Designing a nanobody against a Bifidobacterium response regulator

The target was a LytR/AlgR family response regulator transcription factor from Bifidobacterium.

Target sequence: MRIPLADIRYLDVRRNYVTVHADRDYTVKRPLGEFEAELGDGFCRVGRAMIVNLRRIRCVGRSSVQLTDGTTLPLPRGAYEPLNRAIIDQT

Starting nanobody, numbered sequentially like the target: EVQLVESGGGLVQPGGSLRLSCAASGRIGIILAMGWYRQAPGKGRELVAGINLIVDRIGYADSVKGRFTISRDNAKNTLYLQMNSLRPEDTAVYYCAFDTLRVSGGTLEFLDYWGQGTLVTVSS

This is the structural model for those sequences.
């Protein structure tokens, strides 16, 4: 497995399986927090179940985020402000 | 940078015990598996004991089962091998290895890390 970070759109977790959504899906049974730590800046944790690539965001609403490929992901209550802050802080 | 450093090797009499340690320095990424390997003079490298963190399984080579025990600490960056009832045929250089996922050069990829090895000699 060798995935350019730019190709990763987002990650989500289901029953301890993290899926990396890139040119195709890659699934690894490890905690999402380990991926958050490893991916670092450029990626933002959204709620308990997702990490989004900040460079793949087209627009952010209060209840959803739209990615550059048209994918729409729901935002948990309270996720808008941290996500918007992370976008602003991106250099 | 990441380094794996083995310790605990040495000369021991048959029937004796040794405990090998492997410490990881630096940020090692997401650990998927850890293991001990050995290479006796004139032979290929063989797996002795391993922990697969993806499926939560521990495995041993038949030749060491019941005598060796692999373990790790709660911090997950130190790997141990308790070797009991040692025999002359256990004489080898023992290596630890970690299989990881890590960000390197703008990619998320599998990387494996190996220690330099520690010599275990079992002799009268």
């Amino acid at each position: 497995m060798r995935i350019p970070l730019a190709d990763i759109r987002y990650l989500d977790v289901r029953r301890n399986y993290v899926t990396v959504h890139a040119d195709r899906d890659y699934t690894v049974k490890r905690p999402l927090g380990e991926f958050e730590a490893e991916l670092g800046d450029g990626f933002c944790r959204v709620g308990r179940a997702m990490i989004v690539n900040l460079r793949r965001i087209r627009c952010v609403g209060r209840s959803s985020v739209q990615l550059t490929d048209g994918t729409t992901l729901p935002l948990p209550r309270g996720a808008y402000e941290p996500l918007n802050r992370a976008i602003i802080d991106q250099t | 940078e990441v380094q794996l450093v083995e310790s605990g090797g040495g000369l021991v009499q048959p029937g004796g015990s040794l405990r090998l340690s492997c410490a990881a320095s630096g940020r090692i990424g997401i650990i998927l598996a850890m293991g001990w390997y050995r290479q006796a003079p004139g032979k290929g490298r063989e797996l002795v004991a391993g922990i697969n963190l993806i499926v939560d399984r521990i495995g041993y080579a038949d030749s060491v089962k019941g005598r060796f025990t692999i373990s790790r600490d709660n911090a997950k960056n130190t790997l141990y091998l308790q070797m009991n009832s040692l025999r002359p045929e256990d004489t080898a250089v023992y290596y630890c290895a970690f299989d990881t996922l890590r960000v390197s050069g703008g990619t998320l990829e599998f990387l494996d890390y190996w220690g330099q090895g520690t010599l275990v000699t079992v002799s009268s």

Every structure and binding outcome here came from prediction, and none was measured.

In round 1, the binder mutations I54->V in CDR2 and F110->N in CDR3 were together predicted to benefit binding. F110 had rested against the target's M1 and shared a main-chain hydrogen bond with it. N110 kept that bond and traded the ring's packing for a further hydrogen bond to the M1 backbone, a job that suits an amide. Position 54 remained at the fringe, near the target's K29. Elsewhere, the binder's D56 and R102 formed salt bridges with the target's K29 and E38, respectively. Neither mutation could be credited alone, and both entered the template, the best design so far.

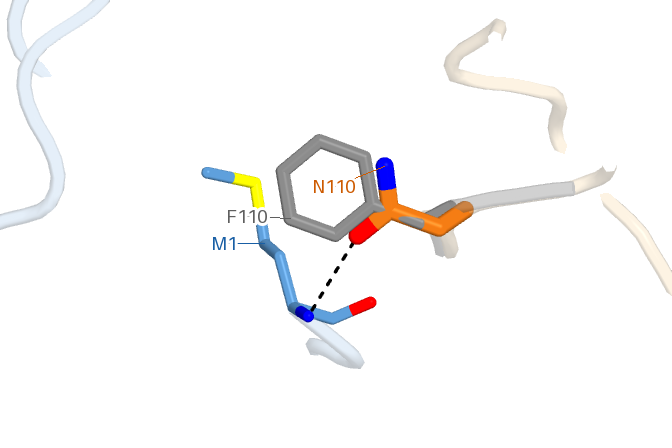
Binder mutation F110->N beside target M1, with the old side chain gray, the new one orange and target residues blue. Each close-up shows one of several predicted models, with close polar atoms joined by dashes; a bond that most other predictions lack is treated as absent in the text.

In round 2, the T107->S variant was built from the template and was predicted to bind neither more strongly nor more weakly. In CDR3, T107 had lain against the target's strand residues R2, I3 and P4. Serine, which lacks threonine's methyl group, kept only R2 but hydrogen-bonded to it. The polar gain may have offset the lost packing, and the template stayed as it was.

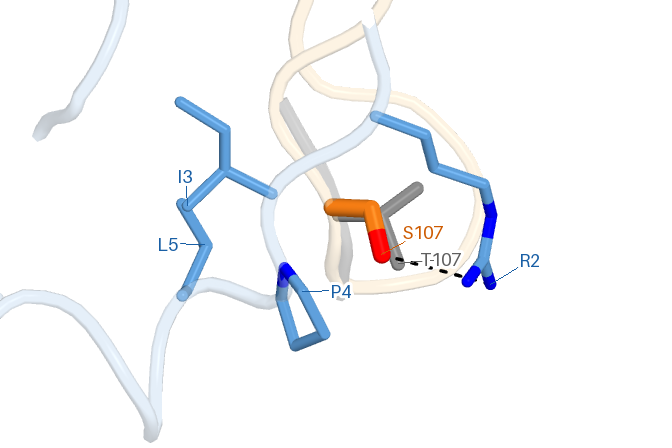
T107->S with target R2, I3, P4 and L5.

Round 3 combined I30->Y with T107->V, and the modelled variant seemed to bind far less strongly than the template. In CDR1, I30 had nestled against the target's R30 and helix residues E34, F35 and E38. The variant could not be placed reliably, so its contacts were unknown. Tyrosine may have been too bulky, or valine may have missed the hydroxyl of T107. Both were dropped.

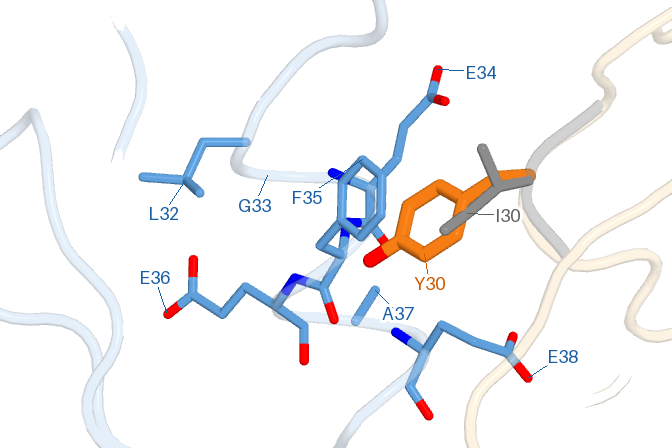
I30->Y, laid onto the template's pose, near target E34, F35 and E38.

In round 4, I31->F with L108->A likely lost heavily to the template on predicted binding. Position 31 in CDR1 only grazed the target with either side chain. In CDR3, A108 retained the main-chain hydrogen bond that L108 had made with the target's I3, but the binder's T107 lost its packing against I3, and its R27 lost a hydrogen bond to the target's A37 backbone. Shortening the leucine may have loosened the loop, although the added phenylalanine could also have been responsible. Neither was kept.

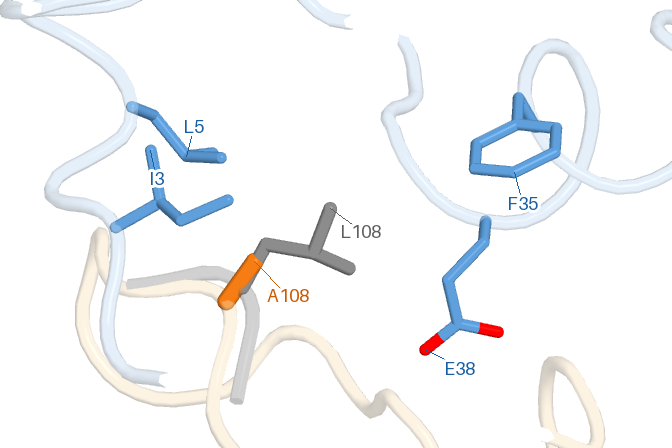
L108->A with target I3, L5, F35 and E38.

In round 5, the CDR3 pair G106->P and E109->D was predicted to harm binding and was set aside. The contacts did not show why. Position 106 still bonded through its backbone to the target's L5, and D109 preserved the packing and salt bridge that E109 had made with the target's R2. Proline restricts the backbone and aspartate has less reach than glutamate, so either could have introduced strain.

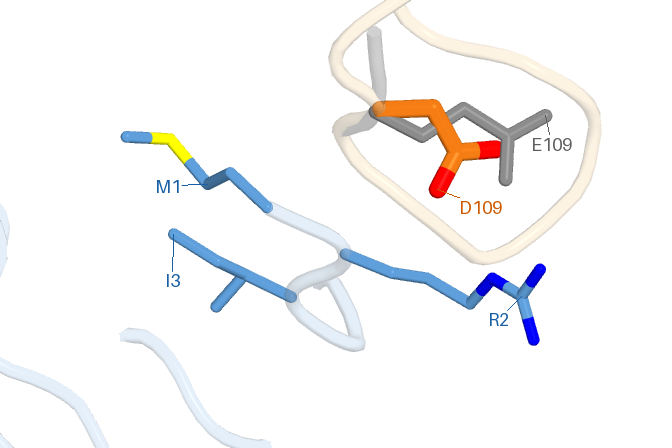
E109->D with target M1, R2 and I3.

In round 6, the L108->Y variant came out as much the weaker binder in the predictions. Tyrosine kept the backbone bond to the target's I3, added packing against L5, I8, F35, E38 and L39, and hydrogen-bonded to the F35 backbone. However, the binder's I30 lost contact with the target's E38, and its V103 lost contact with L39. The large ring may have made room by displacing its neighbours, a reminder that more contacts at one residue need not mean a better interface. Leucine stayed.

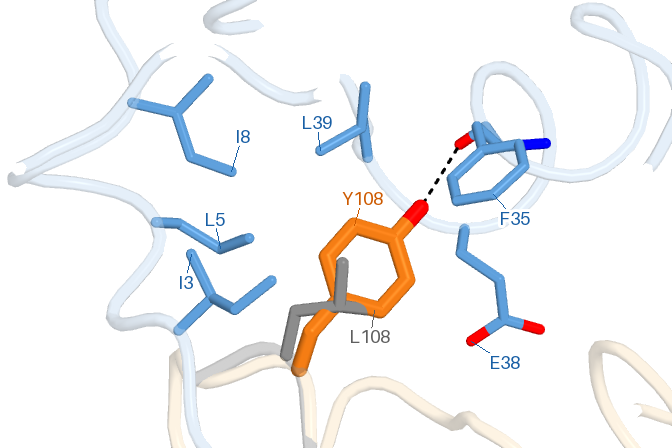
L108->Y among target I3, L5, I8, F35, E38 and L39.

Round 7 paired L108->T with N110->G, and predicted binding appeared far weaker than the template's. The original residues had fastened CDR3 to the target's I3 and M1 through hydrogen bonds, whereas the variant had no trustworthy docked arrangement. Threonine shrank a hydrophobic side chain, while glycine removed the amide and added flexibility. Their effects could not be separated here, and both were discarded.

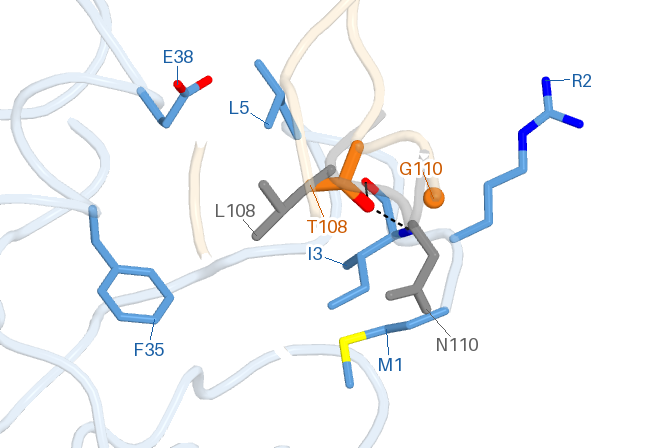
L108->T and N110->G near target M1, R2, I3 and F35.

In round 8, G106->N likely tied with the template on predicted binding. Asparagine made the same main-chain hydrogen bond to the target's L5 as glycine had, and its side chain added no contact. This suggested that the position worked mainly through its backbone. The template kept glycine.

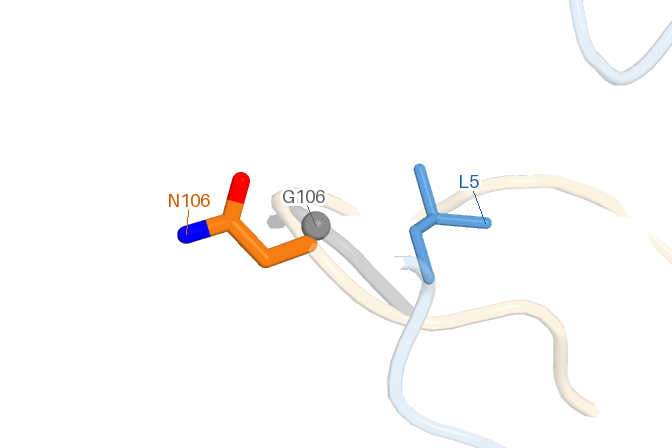
G106->N beside target L5.

In round 9, R102->Y in CDR3 was computed to be harmful to binding. Arginine had formed a salt bridge with E38 on the target's helix, which the uncharged tyrosine only brushed. The binder's L53 gained contact with the target's R30, but this apparently did not make up for the lost charge pair. Arginine was retained.

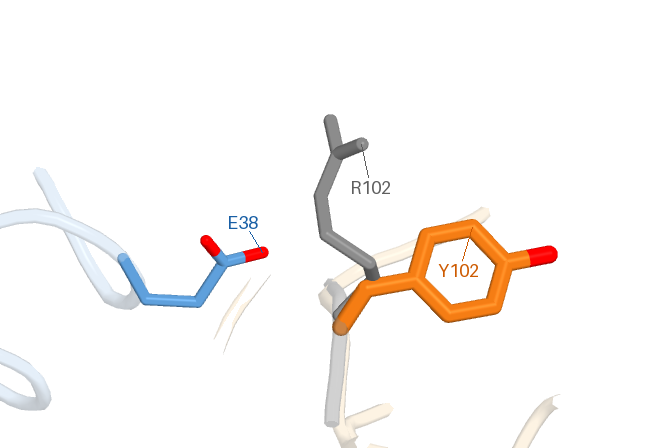
R102->Y beside target E38.

In round 10, the variant carrying R102->L and V103->I was predicted to be the weaker binder by a wide margin. Leucine, like tyrosine, gave up the salt bridge to the target's E38. I103 reproduced the contacts of V103, lying against the target's L5, E38 and L39 and hydrogen-bonding to E38 through its backbone. The missing charge probably contributed, and the extra carbon at 103 may have crowded the site, but their shares were unknown. Neither was carried forward.

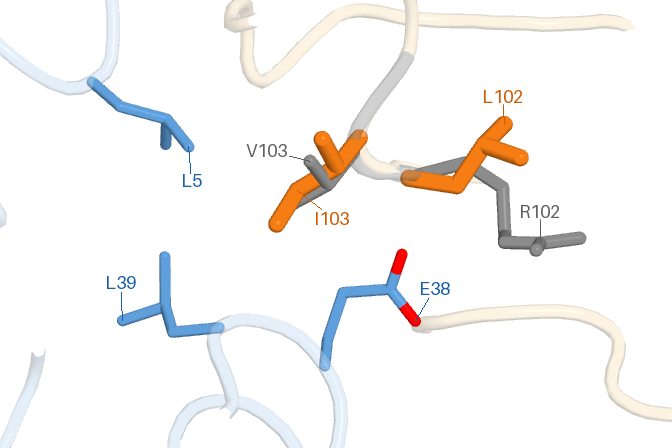
R102->L and V103->I with target L5, E38 and L39.

Round 11 tested L53->E in CDR2, and the variant seemed, by prediction, to bind less strongly than the template. Leucine had only skimmed the target's loop residues K29 and R30. Glutamate formed a main-chain hydrogen bond with K29 and a salt bridge with R30, so the contacts did not explain the decline. One possibility was that stripping water from the charged groups cost more than pairing them returned. Leucine remained.

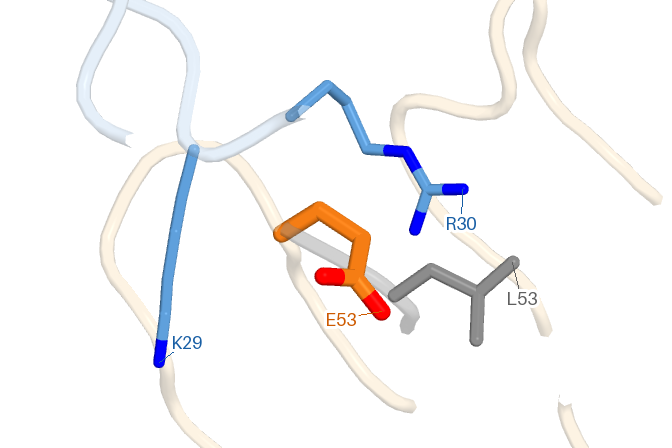
L53->E with target K29 and R30.

In round 12, I30->Y with T107->Y likely lost by a large margin on predicted binding and was rejected. No dependable pose emerged to replace the packing of I30 on the target's helix and T107 on its strand. Sharing I30->Y with round 3 cast suspicion on a large ring at position 30, but T107 had changed both times, so the cause remained open.

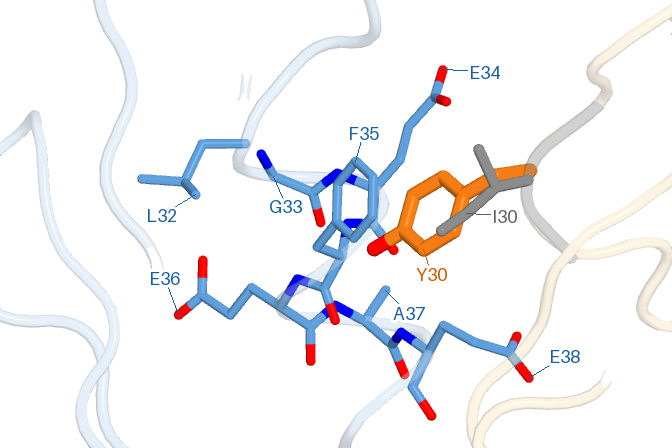
I30->Y, laid onto the template's pose, near target E34, F35, A37 and E38.

In round 13, L108->T alone was predicted to be very harmful to binding. Threonine preserved the main-chain bond to the target's I3 and added hydrogen bonds to the backbones of M1 and I3. Next door, the binder's T107 gained a bond to the I3 backbone but lost its packing against R2, I3 and P4. Taken with the alanine and tyrosine variants, this suggested that leucine's size and nonpolar shape helped seat the surrounding residues. It was again retained.

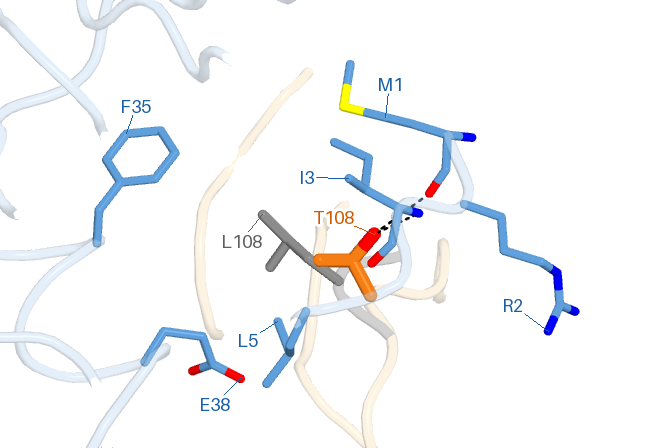
L108->T with target M1, R2, I3 and F35.

In round 14, the R27->L variant in CDR1 was modelled as a weaker binder than the template. Arginine had reached the target's helix, hydrogen-bonding to the A37 backbone and forming a salt bridge with E38. The shorter, nonpolar leucine could do neither and held no lasting contact with the target. That loss plausibly explained the result, and R27 stayed.

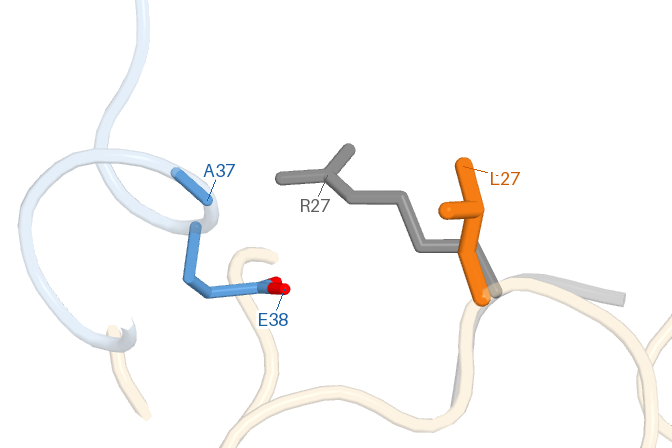
R27->L near target A37 and E38.

Round 15 introduced L101->I in CDR3, and the modelled variant appeared to bind more strongly than the template. Leucine had touched the target's M1 and F35, while isoleucine, which branches closer to the backbone, touched M1 and V28. The binder's L108 now settled against the target's I8 and L39, and its L32 against R30. The salt bridges from the binder's D56 and R102 disappeared, so a better hydrophobic fit may have outweighed them. I101 joined the template.

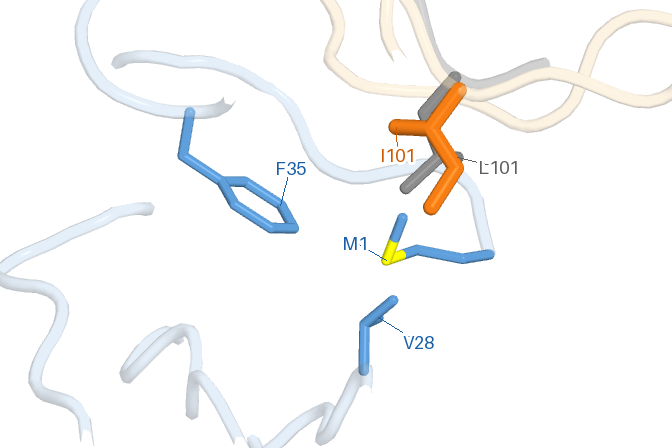
L101->I with target M1, V28 and F35.

In round 16, G29->N in CDR1 likely beat the updated template on predicted binding. Glycine had made only glancing contact with the target's E38. Asparagine lay against A37 and E38 and hydrogen-bonded to E38, a natural pairing for an amide and an acidic residue. The binder's R102 also recovered its salt bridge to E38, although its I30 lost contact with the target's R30. A firmer hold on the helix was the probable benefit, and N29 was carried forward.

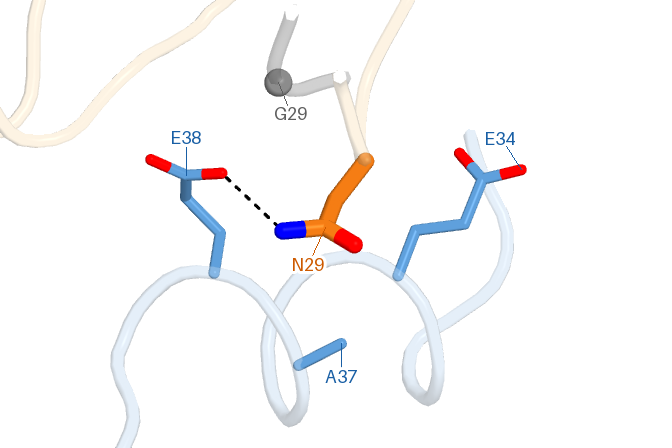
G29->N with target E34, A37 and E38.

In round 17, G106->N was tried on this newer template and was predicted to be inconsequential for binding. As before, either residue offered just the backbone hydrogen bond to the target's L5, so glycine stayed.

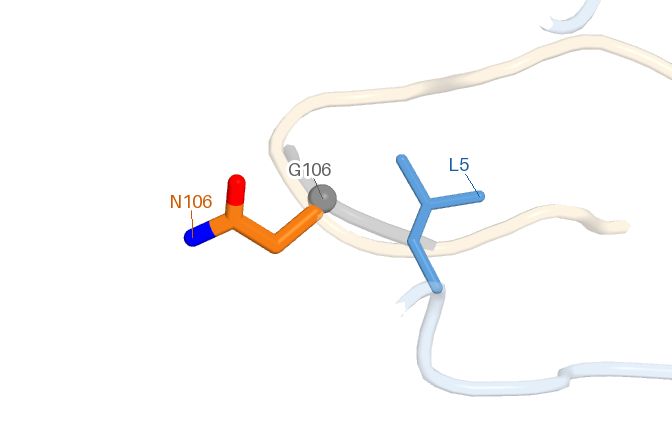
G106->N next to target L5.

In round 18, the V103->H variant was computed to be by far the weaker binder and was not kept. Valine had fitted against the target's L5, E38 and L39, with a backbone hydrogen bond to E38. With histidine, the position of the nanobody became uncertain. A larger, polar ring probably suited this mostly hydrophobic spot poorly.

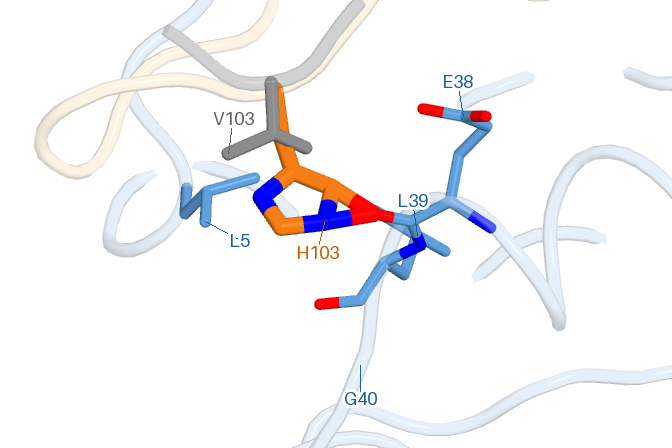
V103->H with target L5, E38 and L39.

The best design was therefore that of round 16, carrying G29->N, I54->V, L101->I and F110->N. Its interface was modelled with confidence, and its predicted binding was far better than that of the starting nanobody.

Final sequence: EVQLVESGGGLVQPGGSLRLSCAASGRINIILAMGWYRQAPGKGRELVAGINLVVDRIGYADSVKGRFTISRDNAKNTLYLQMNSLRPEDTAVYYCAFDTIRVSGGTLENLDYWGQGTLVTVSS

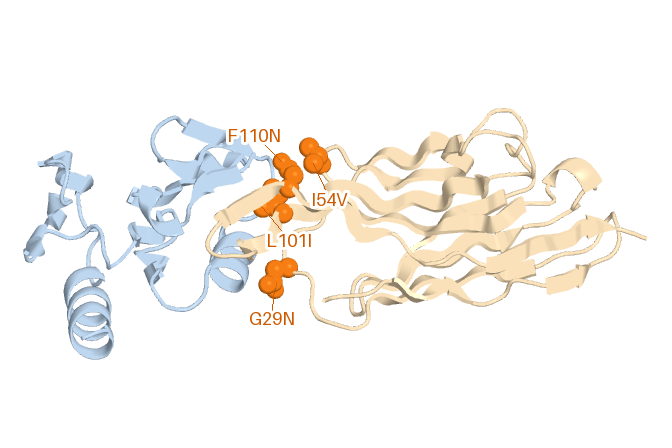
The final complex, with the target pale blue, the binder pale orange and side chains that differ from the start as orange spheres.

Overall, the predictions favored a CDR3 running along the target's first residues, with main-chain hydrogen bonds from binder positions 106, 108 and 110 to L5, I3 and M1. Glycine or asparagine served at 106, and threonine or serine at 107. The best design also paired E109 with the target's R2 and offered an amide at 110, though neither choice was tested alone. The hydrophobic surface around the target's M1, L5, I8, V28 and L39 favored aliphatic side chains of the right shape: isoleucine at 101, valine at 103 and leucine at 108.

On the target's helix, the predictions favored packing from binder I30 and polar partners for E38, namely asparagine at 29 and arginine at 102. Arginine at 27 also mattered when tested, although it was not among the final contacts. They disfavored replacing those arginines with uncharged residues, putting glutamate at 53 or histidine at 103, and making position 108 aromatic or small and polar. Tyrosine at 30 and proline at 106 were suspect, but appeared only alongside other mutations.